How does a binder grip a surface where greasy side chains and bare backbone lie among amides and charges? Covering the nonpolar parts pays, but any polar group buried along the way gives up its water and needs a new partner. That is the problem on this DUF695 domain-containing protein from Flavobacteriales, at a site where strands run beside a helix.

Target sequence: MGLLSFFKSNKEDLDWDTIRSTEGVYPPNSITILMTETETGKPATGWLDLAYKDYPYKKYCPYNLQFSVEIDDSGSEELDMGTIEDYFKDLLKKECVVHVVARVATDFGMIMDMYIDNPEFAQATLMDLNEKEDKWIEFGCGFKYDPKWKEYRRIASLVG

Starting nanobody, numbered sequentially along the chain: QVQLQESGGGLVQAGGSLRLSCAASGRTRSIKVMGWFRQAPGKEREFVAAINLNGGSTKYVDSVKGRFTISRDNSKNTVYLEMNSLKPEDTAVYYCGAGFFWSSLYLGEYSVFYWGQGTQVTVSS

Structure prediction before any mutation:
Amino acid sequence: MGLLSFFKSNKEDLDWDTIRSTEGVYPPNSITILMTETETGKPATGWLDLAYKDYPYKKYCPYNLQFSVEIDDSGSEELDMGTIEDYFKDLLKKECVVHVVARVATDFGMIMDMYIDNPEFAQATLMDLNEKEDKWIEFGCGFKYDPKWKEYRRIASLVG
Amino acid sequence: QVQLQESGGGLVQAGGSLRLSCAASGRTRSIKVMGWFRQAPGKEREFVAAINLNGGSTKYVDSVKGRFTISRDNSKNTVYLEMNSLKPEDTAVYYCGAGFFWSSLYLGEYSVFYWGQGTQVTVSS
Repeated sequence: MGLLSFFKSNKEDLDWDTIRSTEGVYPPNSITILMTETETGKPATGWLDLAYKDYPYKKYCPYNLQFSVEIDDSGSEELDMGTIEDYFKDLLKKECVVHVVARVATDFGMIMDMYIDNPEFAQATLMDLNEKEDKWIEFGCGFKYDPKWKEYRRIASLVG
Repeated sequence: QVQLQESGGGLVQAGGSLRLSCAASGRTRSIKVMGWFRQAPGKEREFVAAINLNGGSTKYVDSVKGRFTISRDNSKNTVYLEMNSLKPEDTAVYYCGAGFFWSSLYLGEYSVFYWGQGTQVTVSS
């Protein structure tokens, strides 16, 4: 790797390692309780990561991606919410910046909000996943262009 | 896999009406929303209307509000777009789309996971 190659990468593509990281920017593990409702008005409880309140690179992760995941409570396997969150994070991190900002438990399973930079990769990946054996996980997802993170602020306004 | 089949397009005079249909087949269990986008020549595809398959909530682009009505028949896995008071600017290829998530805030193209082949609507003056 040459010196010129380094400069082109750092100057043209921004410091993506820093954009992916939350280290040193704000308090880690700044989780707060979230008391909210699903779109149908049913109660949902979970968490919001307040570490992102003053995250300076929001505009570089401008797509809000919300998951709705069904979880069968009768299962005793590794199908808890944390395992499901890690699965989707690891899948998308292959080509996306991924910042999970909130997750709530619902009567049907969970809802999870993240911000990403690469919606084309995320959509293709999630489409491929949906076309595999879907009994492992039933999910829905939607994308919203949200460069100012208005959805994060709306969720933050619900912190009780 | 999910397949979407549109029908009902055609040529109509301004002020006229058309009804588009979109039938979904295959593994439709995951489909939570269906809707319509359109693309005029030389323009980007734009959202027209969508319907929540689990409650019937709808959303329309402002330019068609009051003229177009989206509806569903869940027993046939089919959605319809009733287009009334058609204008020449409604001329486009109309695409049926389906996704896994209903929200009036998440109706952009990246939320559409399955597309139909499109059906031409031409409104003559």

The structures and outcomes here are all computed predictions of binding, with nothing measured.

At the start, the nanobody's CDR3 loop makes most of the contacts. Its F101 and Y106 lie on the target's strands, while Y110 and F113 reach both strand and helix. In CDR1, R27 and R29 form salt bridges with the target's D134 and E138.

The first step, L105D in CDR3, makes the nanobody more likely to bind, by the model. Leucine and aspartate alike only graze the target's K144, and the binder's Y114 loses its packing on M127, so the contacts offer little explanation. A carboxylate may suit this spot near a lysine better than a greasy group does. D105 is carried forward.

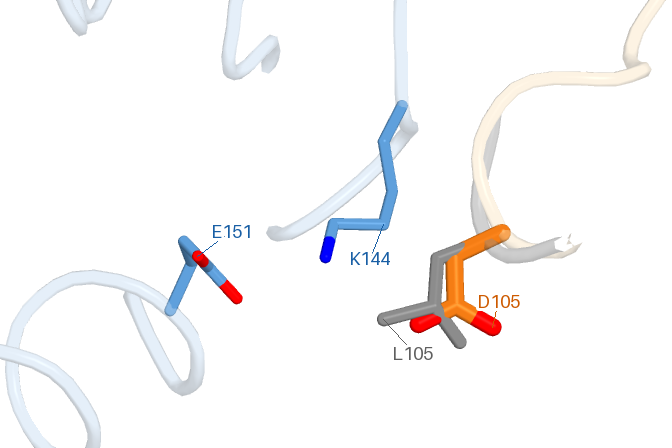
L105D near the target's K144 and E151, with the old side chain gray, the new one orange and target residues blue. In every panel, a dashed line is a polar contact in that particular model; the discussion ignores those that don't recur across predictions.

Next comes Y106W, and the model finds binding less likely. The tyrosine hydrogen-bonds to the target's N64 and rests against N64, Q66, G142, F143 and K144. Tryptophan holds no steady contact, probably because its larger ring, lacking the hydroxyl, fits this surface poorly. New salt bridges from the binder's R27 to E133 and D105 to K144 do not compensate.

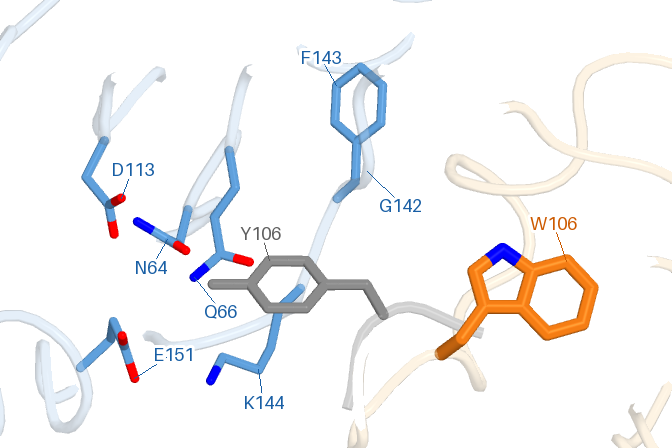
Y106W beside the target's N64, Q66 and G142 to K144.

With F101Y+Y106Q+S111T, predicted binding becomes far less likely. The model cannot place the binder with confidence, so there are no new contacts to read. The mutations alter both rings lying on the strands, as well as the serine that hydrogen-bonds to the backbone of the target's F143. This step cannot separate their effects.

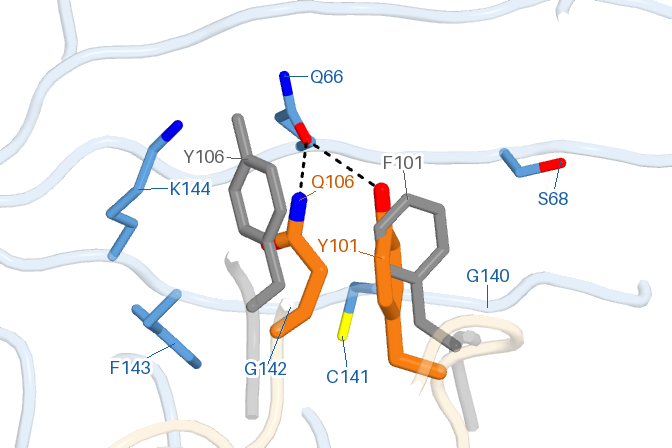
F101Y and Y106Q with the target's Q66, S68 and G140 to K144.

Y114D leaves the design much less likely to bind in the model. In the best design so far, this CDR3 tyrosine hydrogen-bonds to the target's N130 and E131 and packs against E131. Aspartate keeps none of that, and the binder's S30 also loses its bond to N130. The short acid probably lacks the reach, and its charge would be unwelcome near a glutamate.

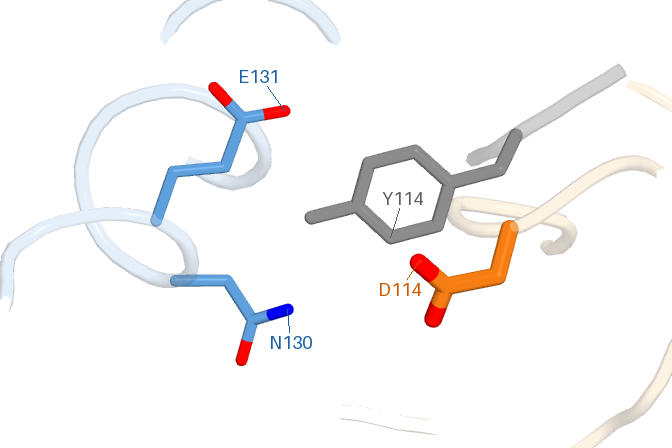
Y114D by the target's N130 and E131.

The model rates R29W+F100H+Y106F far less likely to bind and finds no reliable pose. Together these remove the arginine paired with the target's E138, put a polar ring where F100 covered N130 and G140, and take away the hydroxyl that bonded to N64. Any of them could contribute.

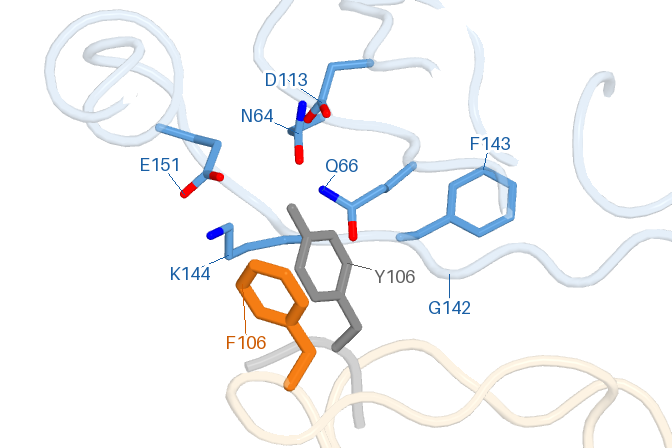
Y106F, laid onto the earlier design's pose, with the target's N64, Q66 and G142 to K144.

After S111M alone, binding is much less likely by the model, again with no trustworthy placement. Serine's small hydroxyl can sit close to the backbone of the target's F143. Methionine cannot donate that hydrogen bond and probably needs more room than there is.

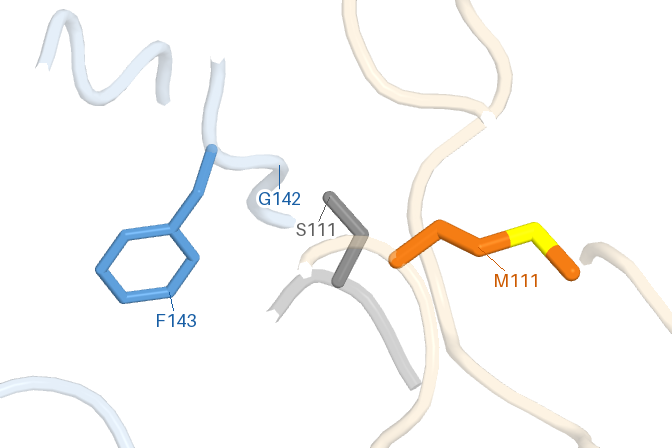
S111M, laid onto the earlier design's pose, near the target's G142 and F143.

Y106D sharply lowers the modelled likelihood of binding. Aspartate retains neither the tyrosine's packing across the strands nor its bond to the target's N64. The binder's D105 gains a salt bridge to K144, while S30 lets go of N130. With both a larger ring and a small acid faring worse, the position seems to need tyrosine's particular shape and chemistry.

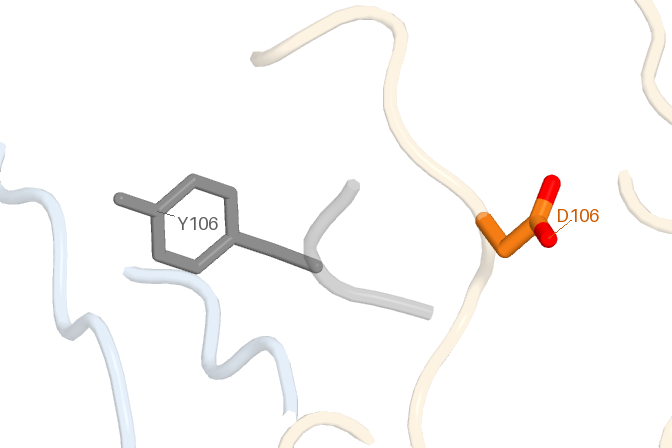
Y106D, with the old binder laid onto the new pose and no target residue close enough to draw.

D105L+Y110F+S111A gives a design that the model considers far less likely to bind and cannot dock convincingly. It reverses the first step and removes hydroxyls from Y110, whose ring lies against the target's Y63, P119, E120 and F143, and from S111. Losing the serine's bond to F143 is a plausible cause, but is not isolated here.

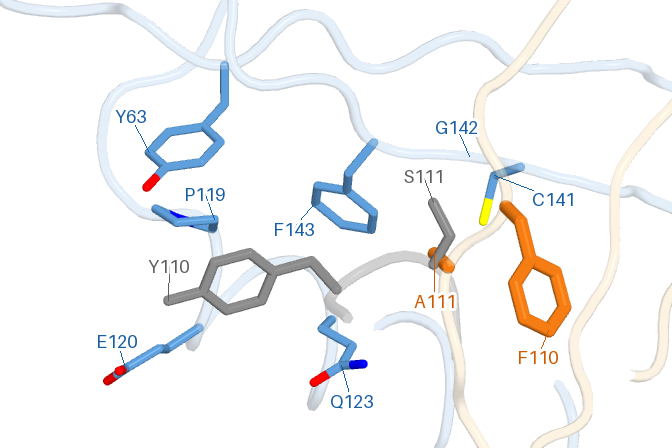
Y110F and S111A, laid onto the earlier design's pose, among the target's Y63, P119, E120, Q123 and F143.

D105Y is less likely to bind, according to the model. Like aspartate, tyrosine merely brushes the target's K144. Elsewhere, the binder's R27 and Y114 gain packing on E133 and M127, and F113 loses it on C141. These shifts give no clear reason, though both leucine and tyrosine now trail aspartate, suggesting that greasy bulk is unhelpful here.

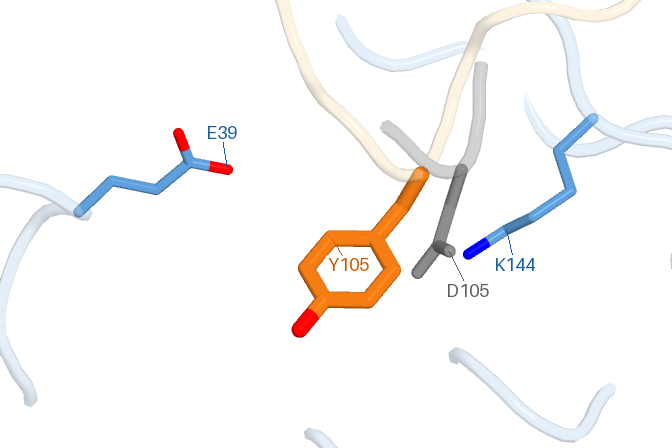
D105Y near the target's E39 and K144.

With Y110P, the predicted chance of binding falls steeply and the pose becomes uncertain. Tyrosine spans the target's Y63, P119, E120 and F143, and also makes a backbone hydrogen bond with Q123. Proline cannot cover that area, and its constrained backbone may reshape the loop.

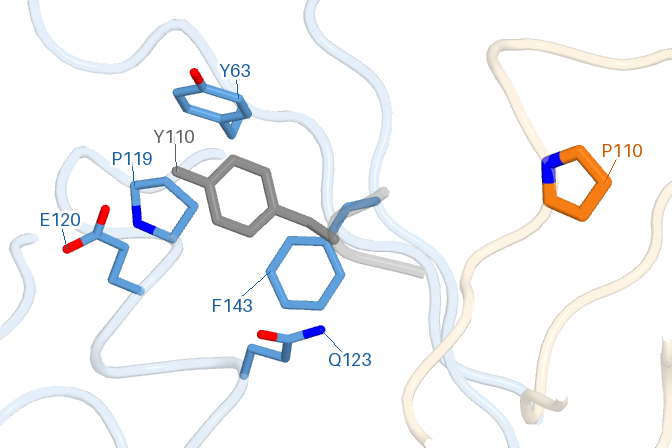
Y110P, laid onto the earlier design's pose, with the target's Y63, P119, E120, Q123 and F143.

R29H leaves the design about as likely to bind as before, by the model, and is not kept. The CDR1 salt bridge to the target's E138 disappears, and histidine only skims K135. The ion pair apparently adds little, as is common where water competes for both charges.

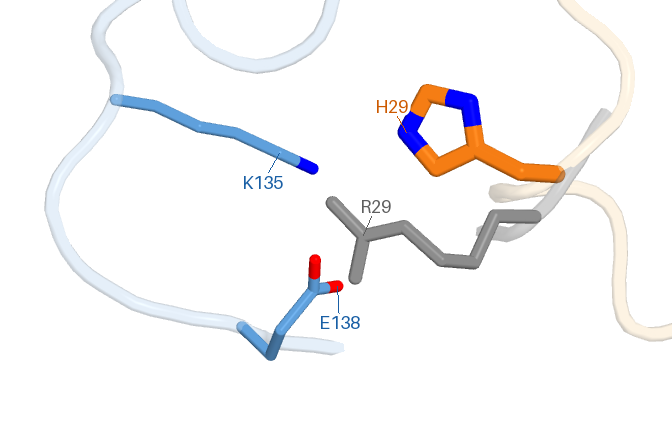
R29H near the target's K135 and E138.

F101Y on its own is more likely to bind in the model's view. The ring still covers the target's Q66, S68, G140, C141 and G142, and the added hydroxyl hydrogen-bonds to Q66. Gaining a polar partner while preserving that fit probably explains the result, although the binder's F113 slips off C141. Y101 joins the best design so far. The earlier F101Y+Y106Q+S111T result now points toward the other two mutations, or the combination.

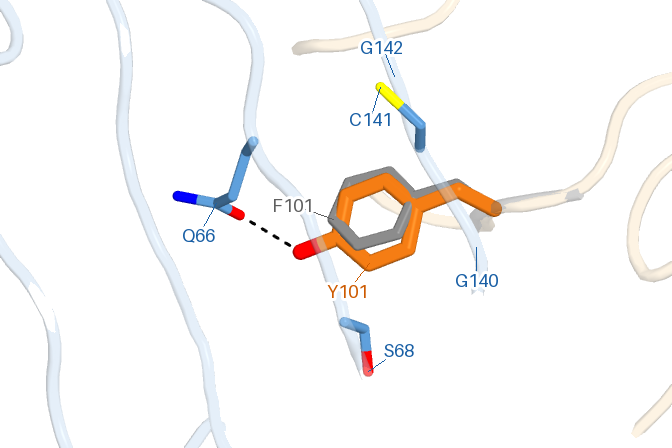
F101Y over the target's Q66, S68 and G140 to G142.

S111L makes binding far less likely by the model, with no dependable pose. Leucine, like methionine, is bigger than serine and has no side-chain donor for the backbone of the target's F143. Threonine and alanine also appeared in designs that fared badly, though only alongside other mutations.

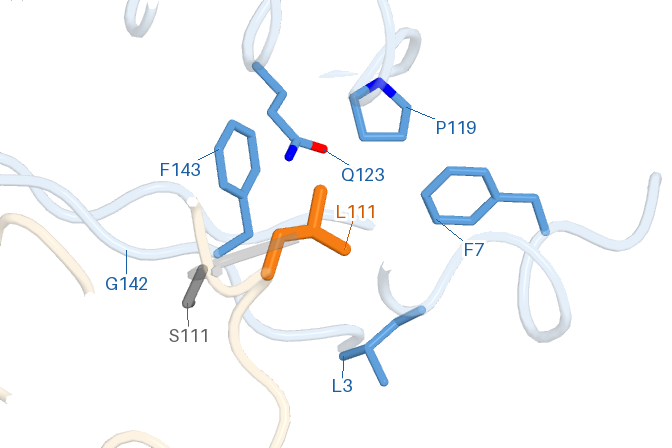
S111L, laid onto the earlier design's pose, near the target's P119, Q123, G142 and F143.

For S103D+D105A, the modelled likelihood of binding is essentially unchanged. Position 103 trades a glancing contact with the target's E39 for one with Q66, position 105 stays at the fringe of K144, and the binder's F113 regains C141. Either an acid at 105 is dispensable or the new one at 103 offsets its loss. Neither mutation is retained.

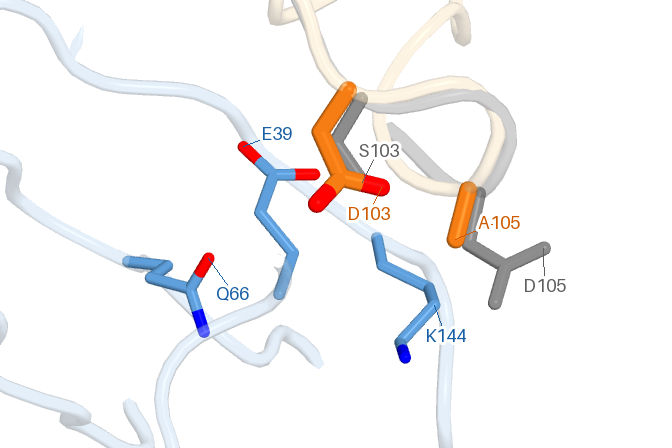
S103D and D105A with the target's E39, Q66 and K144.

N52S+V112F comes out more likely to bind in the model, and both mutations are kept. Position 52, in CDR2, has no steady target contact before or after. Position 112 keeps its backbone hydrogen bond with the target's Q123, and the binder's Y110 now packs on Q123 too. The loop may settle better against the helix, but the contacts do not show which mutation helps.

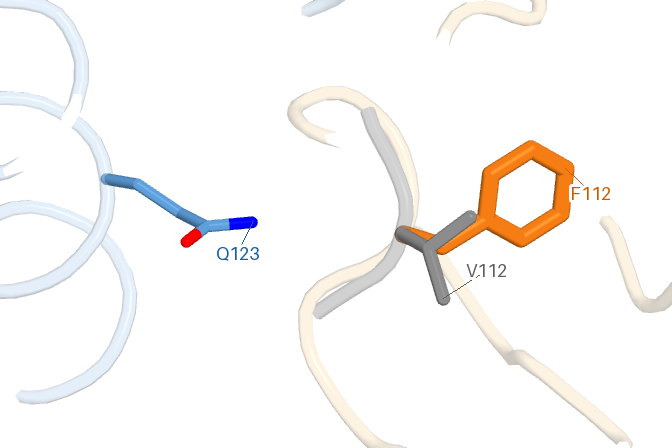
V112F beside the target's Q123.

F100L+L107V+G108D also raises the predicted likelihood of binding and is adopted. F100 was by now resting only on the target's N130, whereas leucine reaches F139 as well. Valine at 107 touches F143 as lightly as leucine did, while D108 packs against it where glycine hardly reached. The binder's Y114 gains a hydrogen bond to N130. A closer fit along the strand is a reasonable inference, with no single mutation earning the credit.

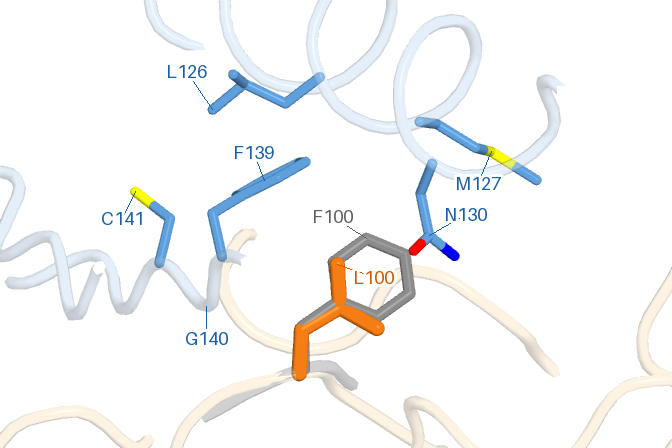
F100L among the target's L126, M127, N130 and F139 to C141.

This is the best design overall, carrying N52S+F100L+F101Y+L105D+L107V+G108D+V112F. The model places it confidently and finds it far more likely to bind than the starting nanobody.

Final sequence: QVQLQESGGGLVQAGGSLRLSCAASGRTRSIKVMGWFRQAPGKEREFVAAISLNGGSTKYVDSVKGRFTISRDNSKNTVYLEMNSLKPEDTAVYYCGAGLYWSSDYVDEYSFFYWGQGTQVTVSS

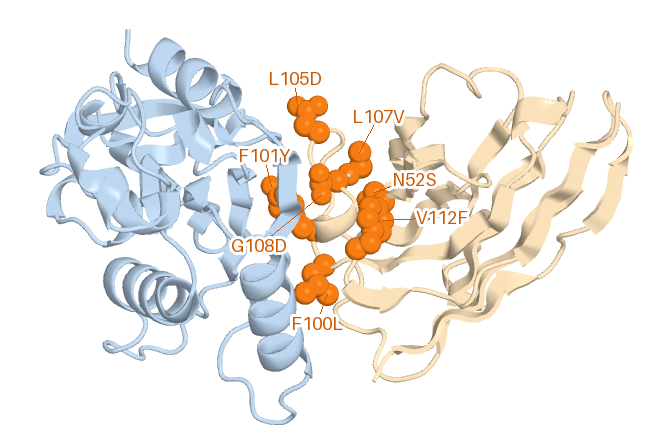
The final complex, target pale blue and binder pale orange, with side chains that differ from the start as orange spheres.

For this target, the predictions favor a CDR3 that combines flat rings with well-placed hydroxyls. Tyrosines at binder positions 101 and 106 cover the glycine-bearing strand while bonding to the target's Q66 and N64. Position 111 needs something small that can bond to the F143 backbone, and serine does best among the residues tried. Y110 bridges strand and helix, and Y114 supplies reach and hydrogen bonds at N130 and E131. F113, never mutated, covers the target's L126, M127 and F143, while leucine is accommodated at binder position 100.

The predictions argue against greasy bulk at 105 or 111, tryptophan at 106, proline at 110, and short acids in place of Y106 or Y114. Salt bridges at the rim appear to count for little, and in the model they do not make up for a lost central tyrosine.